# Design review: a nanobody against a Pseudomonadota AAA family ATPase

Target, an AAA family ATPase from Pseudomonadota (possibly one domain): MHILITGAAGSGTSTLARAVAGATHARVLETDDFFWRPTEPPYQQKCDAGERAQALSSALHASGDTVVAGALMGWGHDLEHAFDLVVFLYLPTDLRLTRLKAREEQRFGKVDPEFLNWAAQYDAGTAEGRSLAGHRQWLGQRTCPVLRLEHDESVDDRLQQVLLARHAIVRVG

Starting nanobody, numbered sequentially along the chain: QVQLVESGGGLVQAEGSLRLSCLVSGDVPIPILMGWYRQAPGKQREFVARIFTTGDIKYADSVRGRFTISKDNSKKTLYLQMGSLQPEDTAVYYCRLSSLNEYWGQGTQVTVSS

In silico complex, binder last:
Amino acid sequence: MHILITGAAGSGTSTLARAVAGATHARVLETDDFFWRPTEPPYQQKCDAGERAQALSSALHASGDTVVAGALMGWGHDLEHAFDLVVFLYLPTDLRLTRLKAREEQRFGKVDPEFLNWAAQYDAGTAEGRSLAGHRQWLGQRTCPVLRLEHDESVDDRLQQVLLARHAIVRVG
Amino acid sequence: QVQLVESGGGLVQAEGSLRLSCLVSGDVPIPILMGWYRQAPGKQREFVARIFTTGDIKYADSVRGRFTISKDNSKKTLYLQMGSLQPEDTAVYYCRLSSLNEYWGQGTQVTVSS
Repeated sequence: MHILITGAAGSGTSTLARAVAGATHARVLETDDFFWRPTEPPYQQKCDAGERAQALSSALHASGDTVVAGALMGWGHDLEHAFDLVVFLYLPTDLRLTRLKAREEQRFGKVDPEFLNWAAQYDAGTAEGRSLAGHRQWLGQRTCPVLRLEHDESVDDRLQQVLLARHAIVRVG
Repeated sequence: QVQLVESGGGLVQAEGSLRLSCLVSGDVPIPILMGWYRQAPGKQREFVARIFTTGDIKYADSVRGRFTISKDNSKKTLYLQMGSLQPEDTAVYYCRLSSLNEYWGQGTQVTVSS
């Protein structure tokens, strides 16, 4: 079973993906590991669009149960339809920015204000890249079940909702 | 189409009680949990209580011991029994249903006078 966990930066996709993978003995894949070349410092050079899509597709099909965390809108039709369940995470902008600021401070010792400005524009859709409206439109184009988790709740509550949705899909199958 | 309709709100004096109801209509494909949230004027919507389909219950710290969530599956109804009400409990109370989609009711006003 292939599960995608997607949403805005700071919505908790990686944390939930690791929790789900732990509970289901699945492999975790992060889209950012395929989007960016591994430079020092990181996040400096994008991988070629065709190369990153093929690399993620190959990794996805190389093993059994897999949880992918991150955004892959526009990476290609076949990859975007390779999931049995899509989980969408939304949190209000203030909470997302608080979490991103804390994470950036812990990881890099500072916070890039341009990154926070970009992240703050998700709901309004005024920046390039991910937007709330774009995500919701993309979710409407899925042919698999979509679980929407759109408010502040614990990782454990989010995990239980994903596990219950996953269980129901397996039983119908 | 899935619809949630809250009822049972109103005006009550402090230390009073109210029982909220949330009627679910339509076919819910994969019910996961139901819950109550509230929003006071000028504040963000906040969690009050939720119950998973497995029966697991959680309360916000501010209402623990005063409020009781329950459901009647045969009537497709979620309840919130509210006791020892205080002016701080004044808000619009919303019913939530999590399935593959998330559904919300229109809300019911609870006003607690001192």

All structures and binding effects described here were computed, not measured.

## 1. Arg50Met and Ser99Tyr

The binder's Arg50, in CDR2, formed a salt bridge with target Asp157, while Ser99 in CDR3 grazed target Leu147. Taken as a whole, the Arg50Met and Ser99Tyr variant was predicted to bind less tightly than the reference, the starting nanobody.

It had no reliable pose, and neither edit was kept. Methionine cannot pair with a carboxylate as arginine does, which may explain the loss, although the bulkier tyrosine could also have contributed.

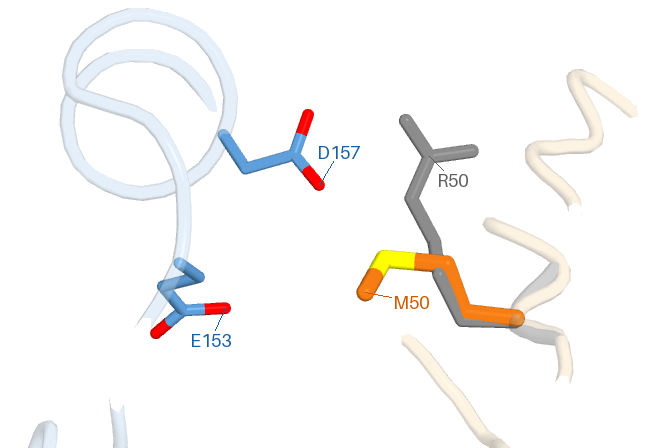
Arg50Met overlaid on the reference pose, with the old side chain gray, the new one orange, and target Glu153 and Asp157 blue. Here and below, any dashes link polar atoms that lie close in one sampled model; the discussion ignores those that don't recur across predictions.

## 2. Asn101Asp and Glu102Asp

In the binder's CDR3, Asn101 hydrogen-bonded to target Arg148, and Glu102 to target His151. With Asn101Asp and Glu102Asp, the binder was expected to bind more avidly, and this design became the reference.

Asp101 formed a salt bridge with target Arg148, and the shorter Asp102 kept the bond to target His151. Binder Arg96 lost a hydrogen bond to target Gln161. The gain may have come from the new charge pair or from having a less flexible side chain to immobilize at 102.

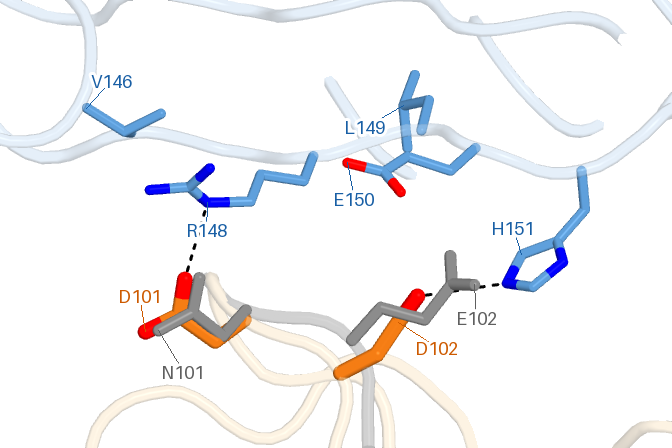
Asn101Asp and Glu102Asp beside target Arg148 and His151.

## 3. Leu33Pro, Lys58Trp and Ser99Asn

The binder's Leu33, in CDR1, rested against target Gln161. Its Lys58, in CDR2, only brushed target Asp157, as Ser99 did target Leu147. Versus the reference, the variant with Leu33Pro, Lys58Trp and Ser99Asn was predicted to be much the weaker binder.

No dependable complex emerged, and the edits were dropped. Proline removes a backbone NH and may have distorted the end of CDR1, but its effect was not isolated.

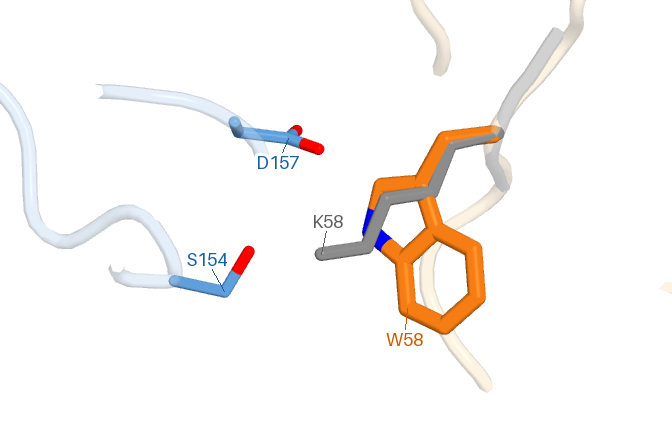
Lys58Trp overlaid on the reference pose, near target Ser154 and Asp157.

## 4. Arg50His, Leu100Ile and Asp101Asn

Binder Arg50 and Asp101 formed salt bridges with target Asp157 and Arg148, respectively. Leu100 in CDR3 lay against target Pro145, Val146 and Leu147 and shared a backbone-to-backbone hydrogen bond with target Arg148. Taken together, Arg50His, Leu100Ile and Asp101Asn gave far looser predicted binding than the reference.

The pose was uncertain, and the reference stood. Both charge pairs were probably lost, and isoleucine, which branches next to the backbone, may have fitted poorly against the target strand.

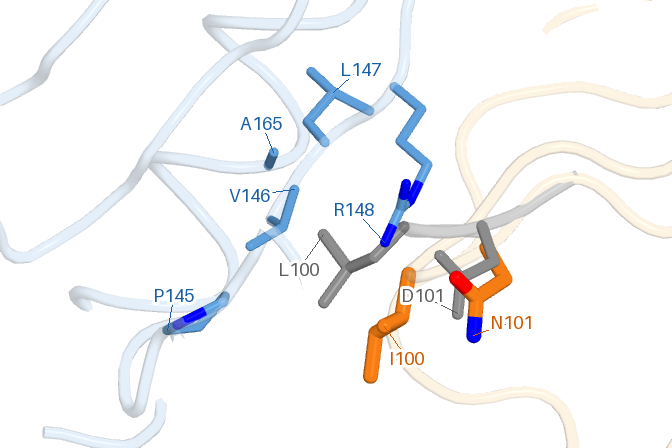
Leu100Ile and Asp101Asn overlaid on the reference pose, along target Pro145 to Arg148.

## 5. Ile30Tyr and Lys58His

Ile30 in the binder's CDR1 leaned on Ala168 of the target helix, and binder Lys58 lightly touched target Asp157. With Ile30Tyr and Lys58His, the binder was expected to bind far less avidly.

It could not be placed with confidence, and both edits were discarded. Tyrosine may have been too large for the small nonpolar contact, while histidine would have removed most of a positive charge near the aspartate.

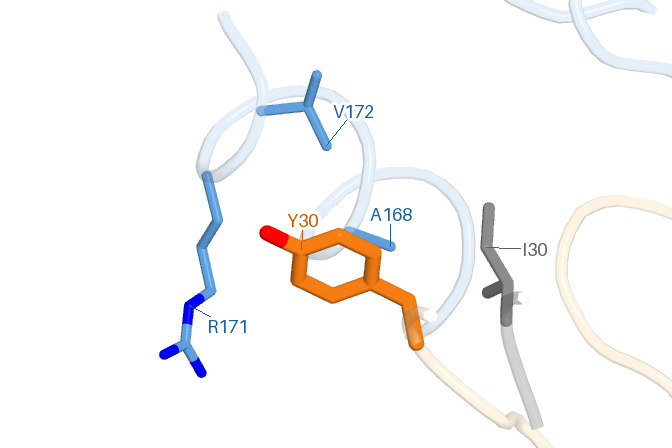
Ile30Tyr near target Ala168, Arg171 and Val172.

## 6. Phe52Val and Arg96Thr

Phe52 in the binder's CDR2 covered target Asp157, Gln160, Gln161 and Leu164. Arg96 in CDR3 lay against target His151 and formed a salt bridge with target Glu153. Versus the reference, the Phe52Val and Arg96Thr variant was computed to be a far weaker binder.

It lacked a credible pose and was set aside. Valine probably could not span the helix face as the ring had, and threonine has neither arginine's reach nor its charge. Either loss might have sufficed.

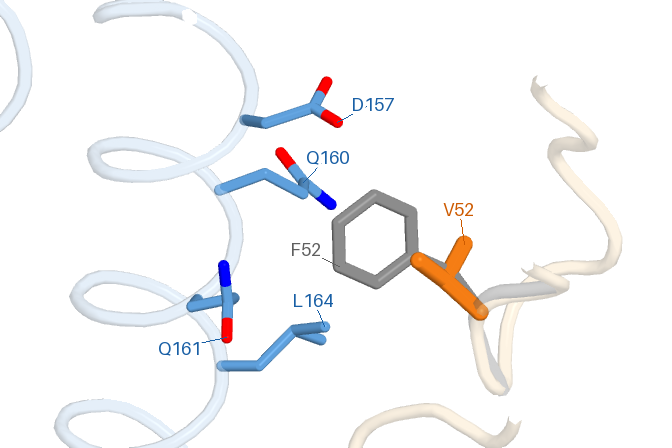
Phe52Val overlaid on the reference pose, facing target Asp157, Gln160, Gln161 and Leu164.

## 7. Leu33Tyr and Thr53Trp

Binder Leu33 sat against target Gln161, and Thr53 in CDR2 skimmed target Leu164. Taken as a pair, Leu33Tyr and Thr53Trp were predicted to make binding much less tight.

No binding mode was well defined, and neither edit was retained. Adding large rings so near the target helix may have crowded the existing packing.

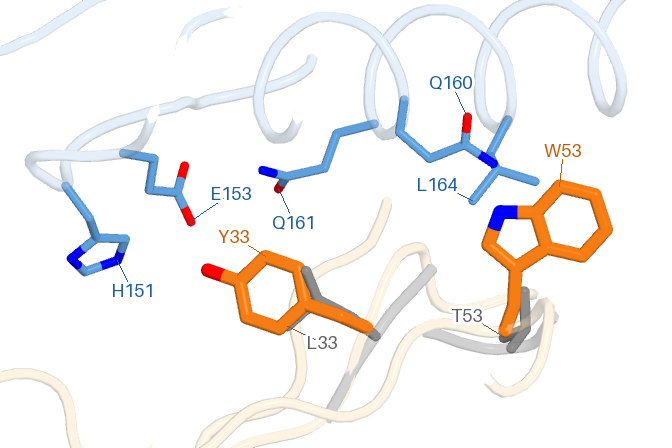
Leu33Tyr and Thr53Trp overlaid on the reference pose, near target Glu153, Gln161 and Leu164.

## 8. Phe52Lys and Ser98Trp

Binder Phe52 spread across the target helix from Asp157 to Leu164, while Ser98 in CDR3 scarcely reached target Gln161. With Phe52Lys and Ser98Trp, the binder was modelled as binding far less avidly.

Its placement was unreliable, so the reference remained. A flexible, charged lysine was probably a poor substitute for a flat nonpolar ring, and tryptophan may not have fitted at 98.

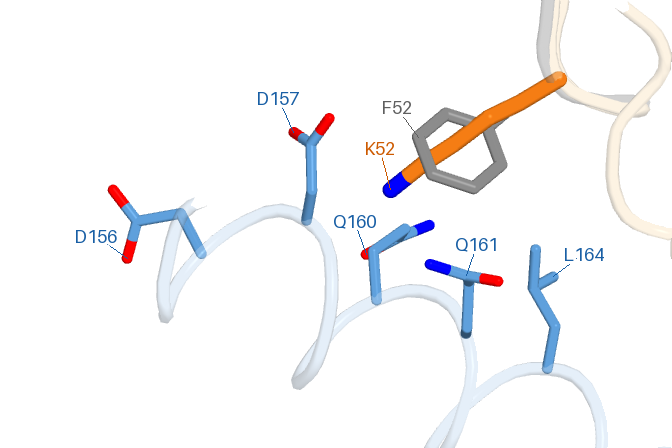
Phe52Lys overlaid on the reference pose, near target Asp157, Gln160, Gln161 and Leu164.

## 9. Ile32Thr and Ser98Ile

Ile32 in the binder's CDR1 nestled against target Gln161 and Leu164, and binder Ser98 made marginal contact with the same glutamine. Versus the reference, the Ile32Thr and Ser98Ile variant was predicted to be much weaker.

There was no trustworthy pose, and both edits were dropped. Threonine may have offered the helix too little nonpolar surface, while isoleucine at 98 added bulk with no side-chain hydrogen bonding.

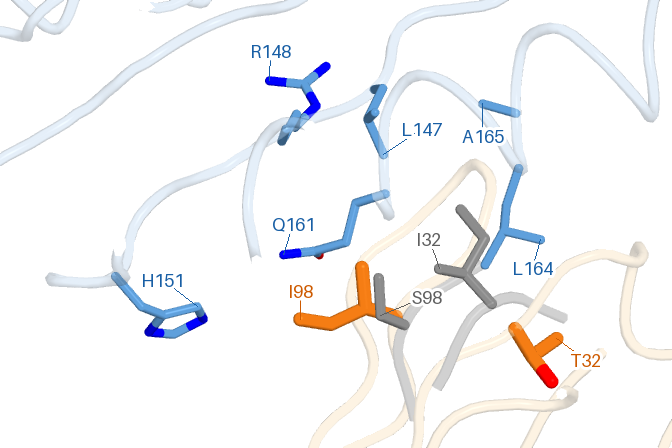
Ile32Thr and Ser98Ile overlaid on the reference pose, near target Leu147, Gln161 and Leu164.

## 10. Ser98Gln

Binder Ser98 still had only its glancing contact with target Gln161. Taken alone, Ser98Gln was predicted to make the binder hold the target far more tightly, and it was carried into the new reference.

Gln98 hydrogen-bonded to the backbone of target Arg148, and binder Asp102 gained packing against target His151. Glutamine apparently had the length and polar tip to reach the target strand, adding an anchor beside that of binder Leu100. Neither tryptophan nor isoleucine offers such a flexible amide, though both had been tested only alongside other edits.

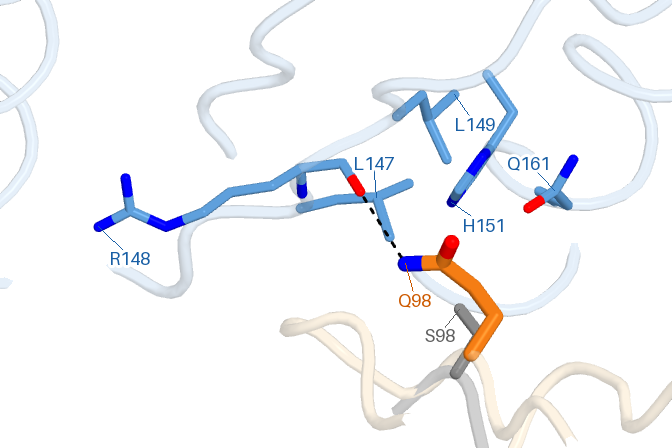
Ser98Gln among target Leu147, Arg148, Leu149, His151 and Gln161.

## 11. Lys58Arg and Arg96Leu

In this reference, binder Lys58 formed a salt bridge with target Asp157. Binder Arg96 paired with target Glu153 and rested on target His151. With Lys58Arg and Arg96Leu, the binder was expected to bind much less avidly.

No convincing pose was found, and the edits were not kept. Since Lys58Arg preserved charge, losing Arg96 seemed the likelier cause, consistent with the design containing Arg96Thr. Neither design isolated that position.

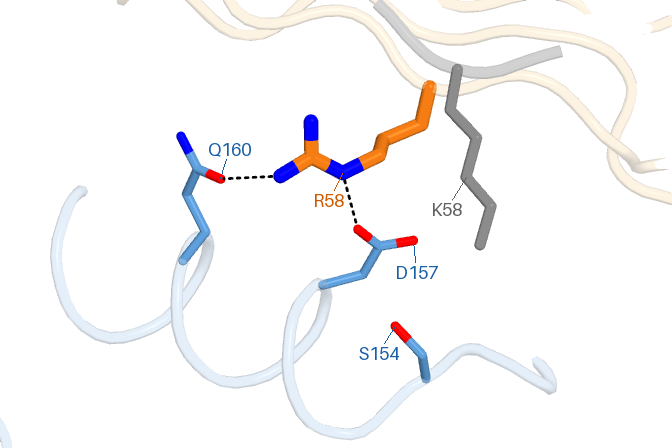
Lys58Arg near target Ser154, Asp157 and Gln160.

## 12. Pro31Ile, Asp101Asn and Asp102Ser

Pro31 in the binder's CDR1 had no persistent target contact. Binder Asp101 formed a salt bridge with target Arg148, and Asp102 both hydrogen-bonded to and pressed against target His151. Versus the reference, the variant with Pro31Ile, Asp101Asn and Asp102Ser was predicted to be the stronger binder, and all three edits went forward.

Ile31 made no lasting contact either, Asn101 hydrogen-bonded to target Arg148, and Ser102 only brushed target His151. Elsewhere in the binder, Thr53 settled against target Leu164, Arg96 gained a hydrogen bond to target His151, and Lys58 lost its salt bridge. Contacts at the edited positions did not explain the gain, which may have reflected a subtle reseating of the loops.

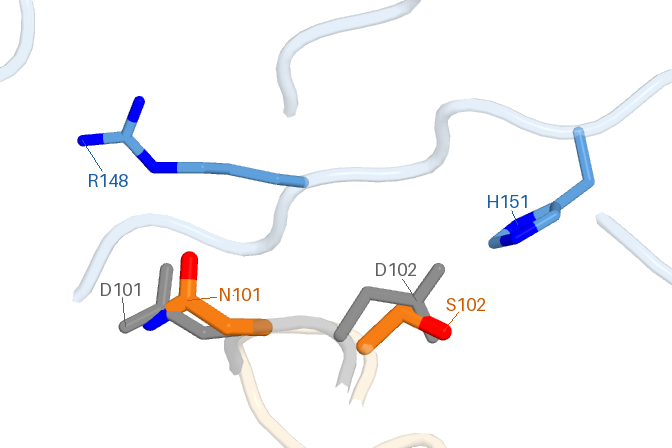
Asp101Asn and Asp102Ser beside target Arg148 and His151.

## 13. Ser99Trp

Binder Ser99, between Gln98 and Leu100, just grazed target Leu147. Taken alone, the Ser99Trp variant was computed to bind far less tightly than the reference.

It had no reliable pose and was dropped. A large ring may have disturbed the loop shape that presented both neighbors to the target strand. Earlier designs containing tyrosine or asparagine here were also consistent with a need for a very small residue.

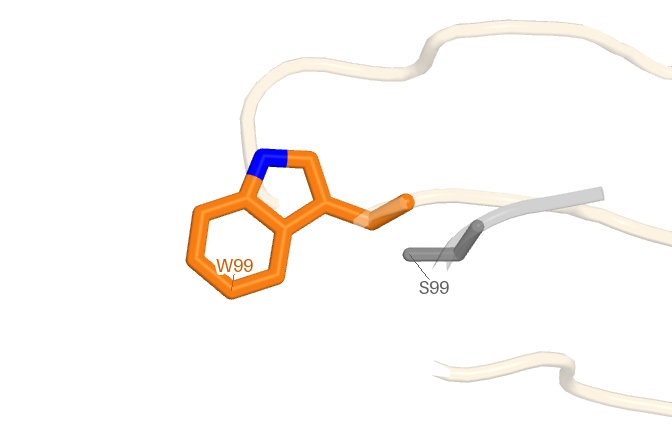
Ser99Trp, with no target residue close enough to be drawn.

## 14. Leu33Ile

Binder Leu33 lay against target Gln161. With Leu33Ile, the binder was expected to bind less avidly, so leucine stayed.

Ile33 still met target Gln161, so the contacts did not account for the loss. Moving the branch closer to the backbone may have made the fit less snug.

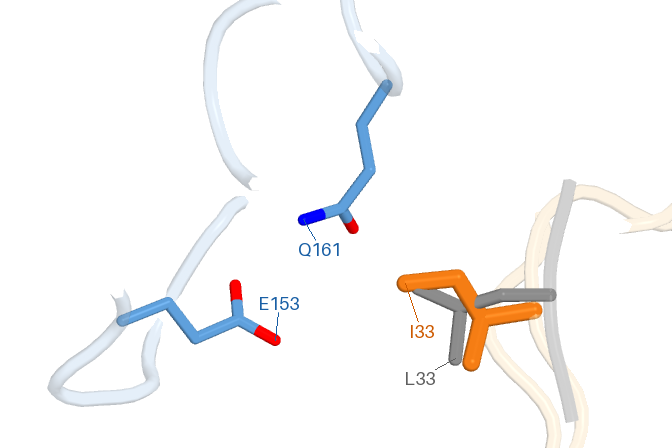
Leu33Ile near target Glu153 and Gln161.

## 15. Ile32Val and Leu100Val

Binder Ile32 contacted target Gln161 and Leu164, while Leu100 covered target Pro145 to Leu147 and bonded backbone to backbone with target Arg148. Versus the reference, the Ile32Val and Leu100Val variant was predicted to be by far the weaker binder.

Its pose was unresolved, and neither edit was kept. Trimming a carbon from each side chain may have loosened packing on the helix, the strand or both.

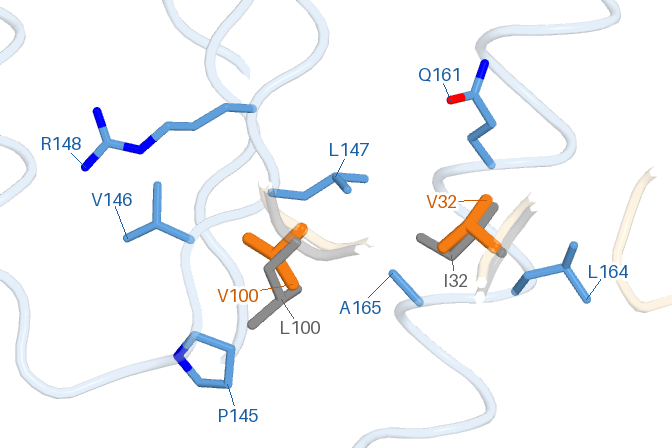
Ile32Val and Leu100Val overlaid on the reference pose, near target Pro145 to Arg148, Gln161 and Leu164.

## What the predictions favor for this target

Design 12 was the best overall, with far stronger predicted binding than the start and a confidently modelled interface. Its net edits were Pro31Ile, Ser98Gln and Glu102Ser.

Final nanobody: QVQLVESGGGLVQAEGSLRLSCLVSGDVPIIILMGWYRQAPGKQREFVARIFTTGDIKYADSVRGRFTISKDNSKKTLYLQMGSLQPEDTAVYYCRLQSLNSYWGQGTQVTVSS

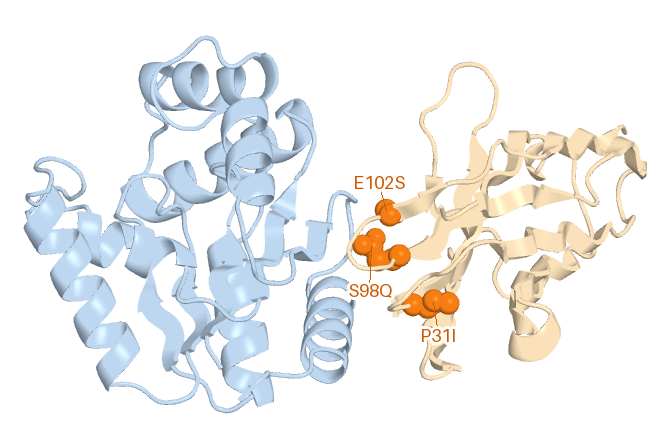
The final complex, with the target pale blue, the binder pale orange and side chains that differ from the start as orange spheres.

Along the target strand around Arg148, the predictions favored glutamine at binder position 98 to reach the backbone, the only gain traced to a single edit. Beside it they favored a small serine at 99 and leucine's nonpolar bulk at 100. Acidic residues at binder positions 101 and 102 were dispensable, at least alongside Ile31.

Against the target helix, the favored binder presented nonpolar Ile30, Ile32 and Leu33, aromatic Phe52 and compact Thr53. Its long, positive Arg50 and Arg96 paired with target Asp157 and Glu153, while Arg96 and framework Trp104 lay against target His151. Support for these residues came mostly from modelled contacts and combined edits.

The predictions argued directly against tryptophan at binder position 99 and isoleucine at 33. Less directly, they disfavored removing either arginine, shrinking residues 32, 52 or 100, and adding large rings at 30, 33, 53, 58 or 98.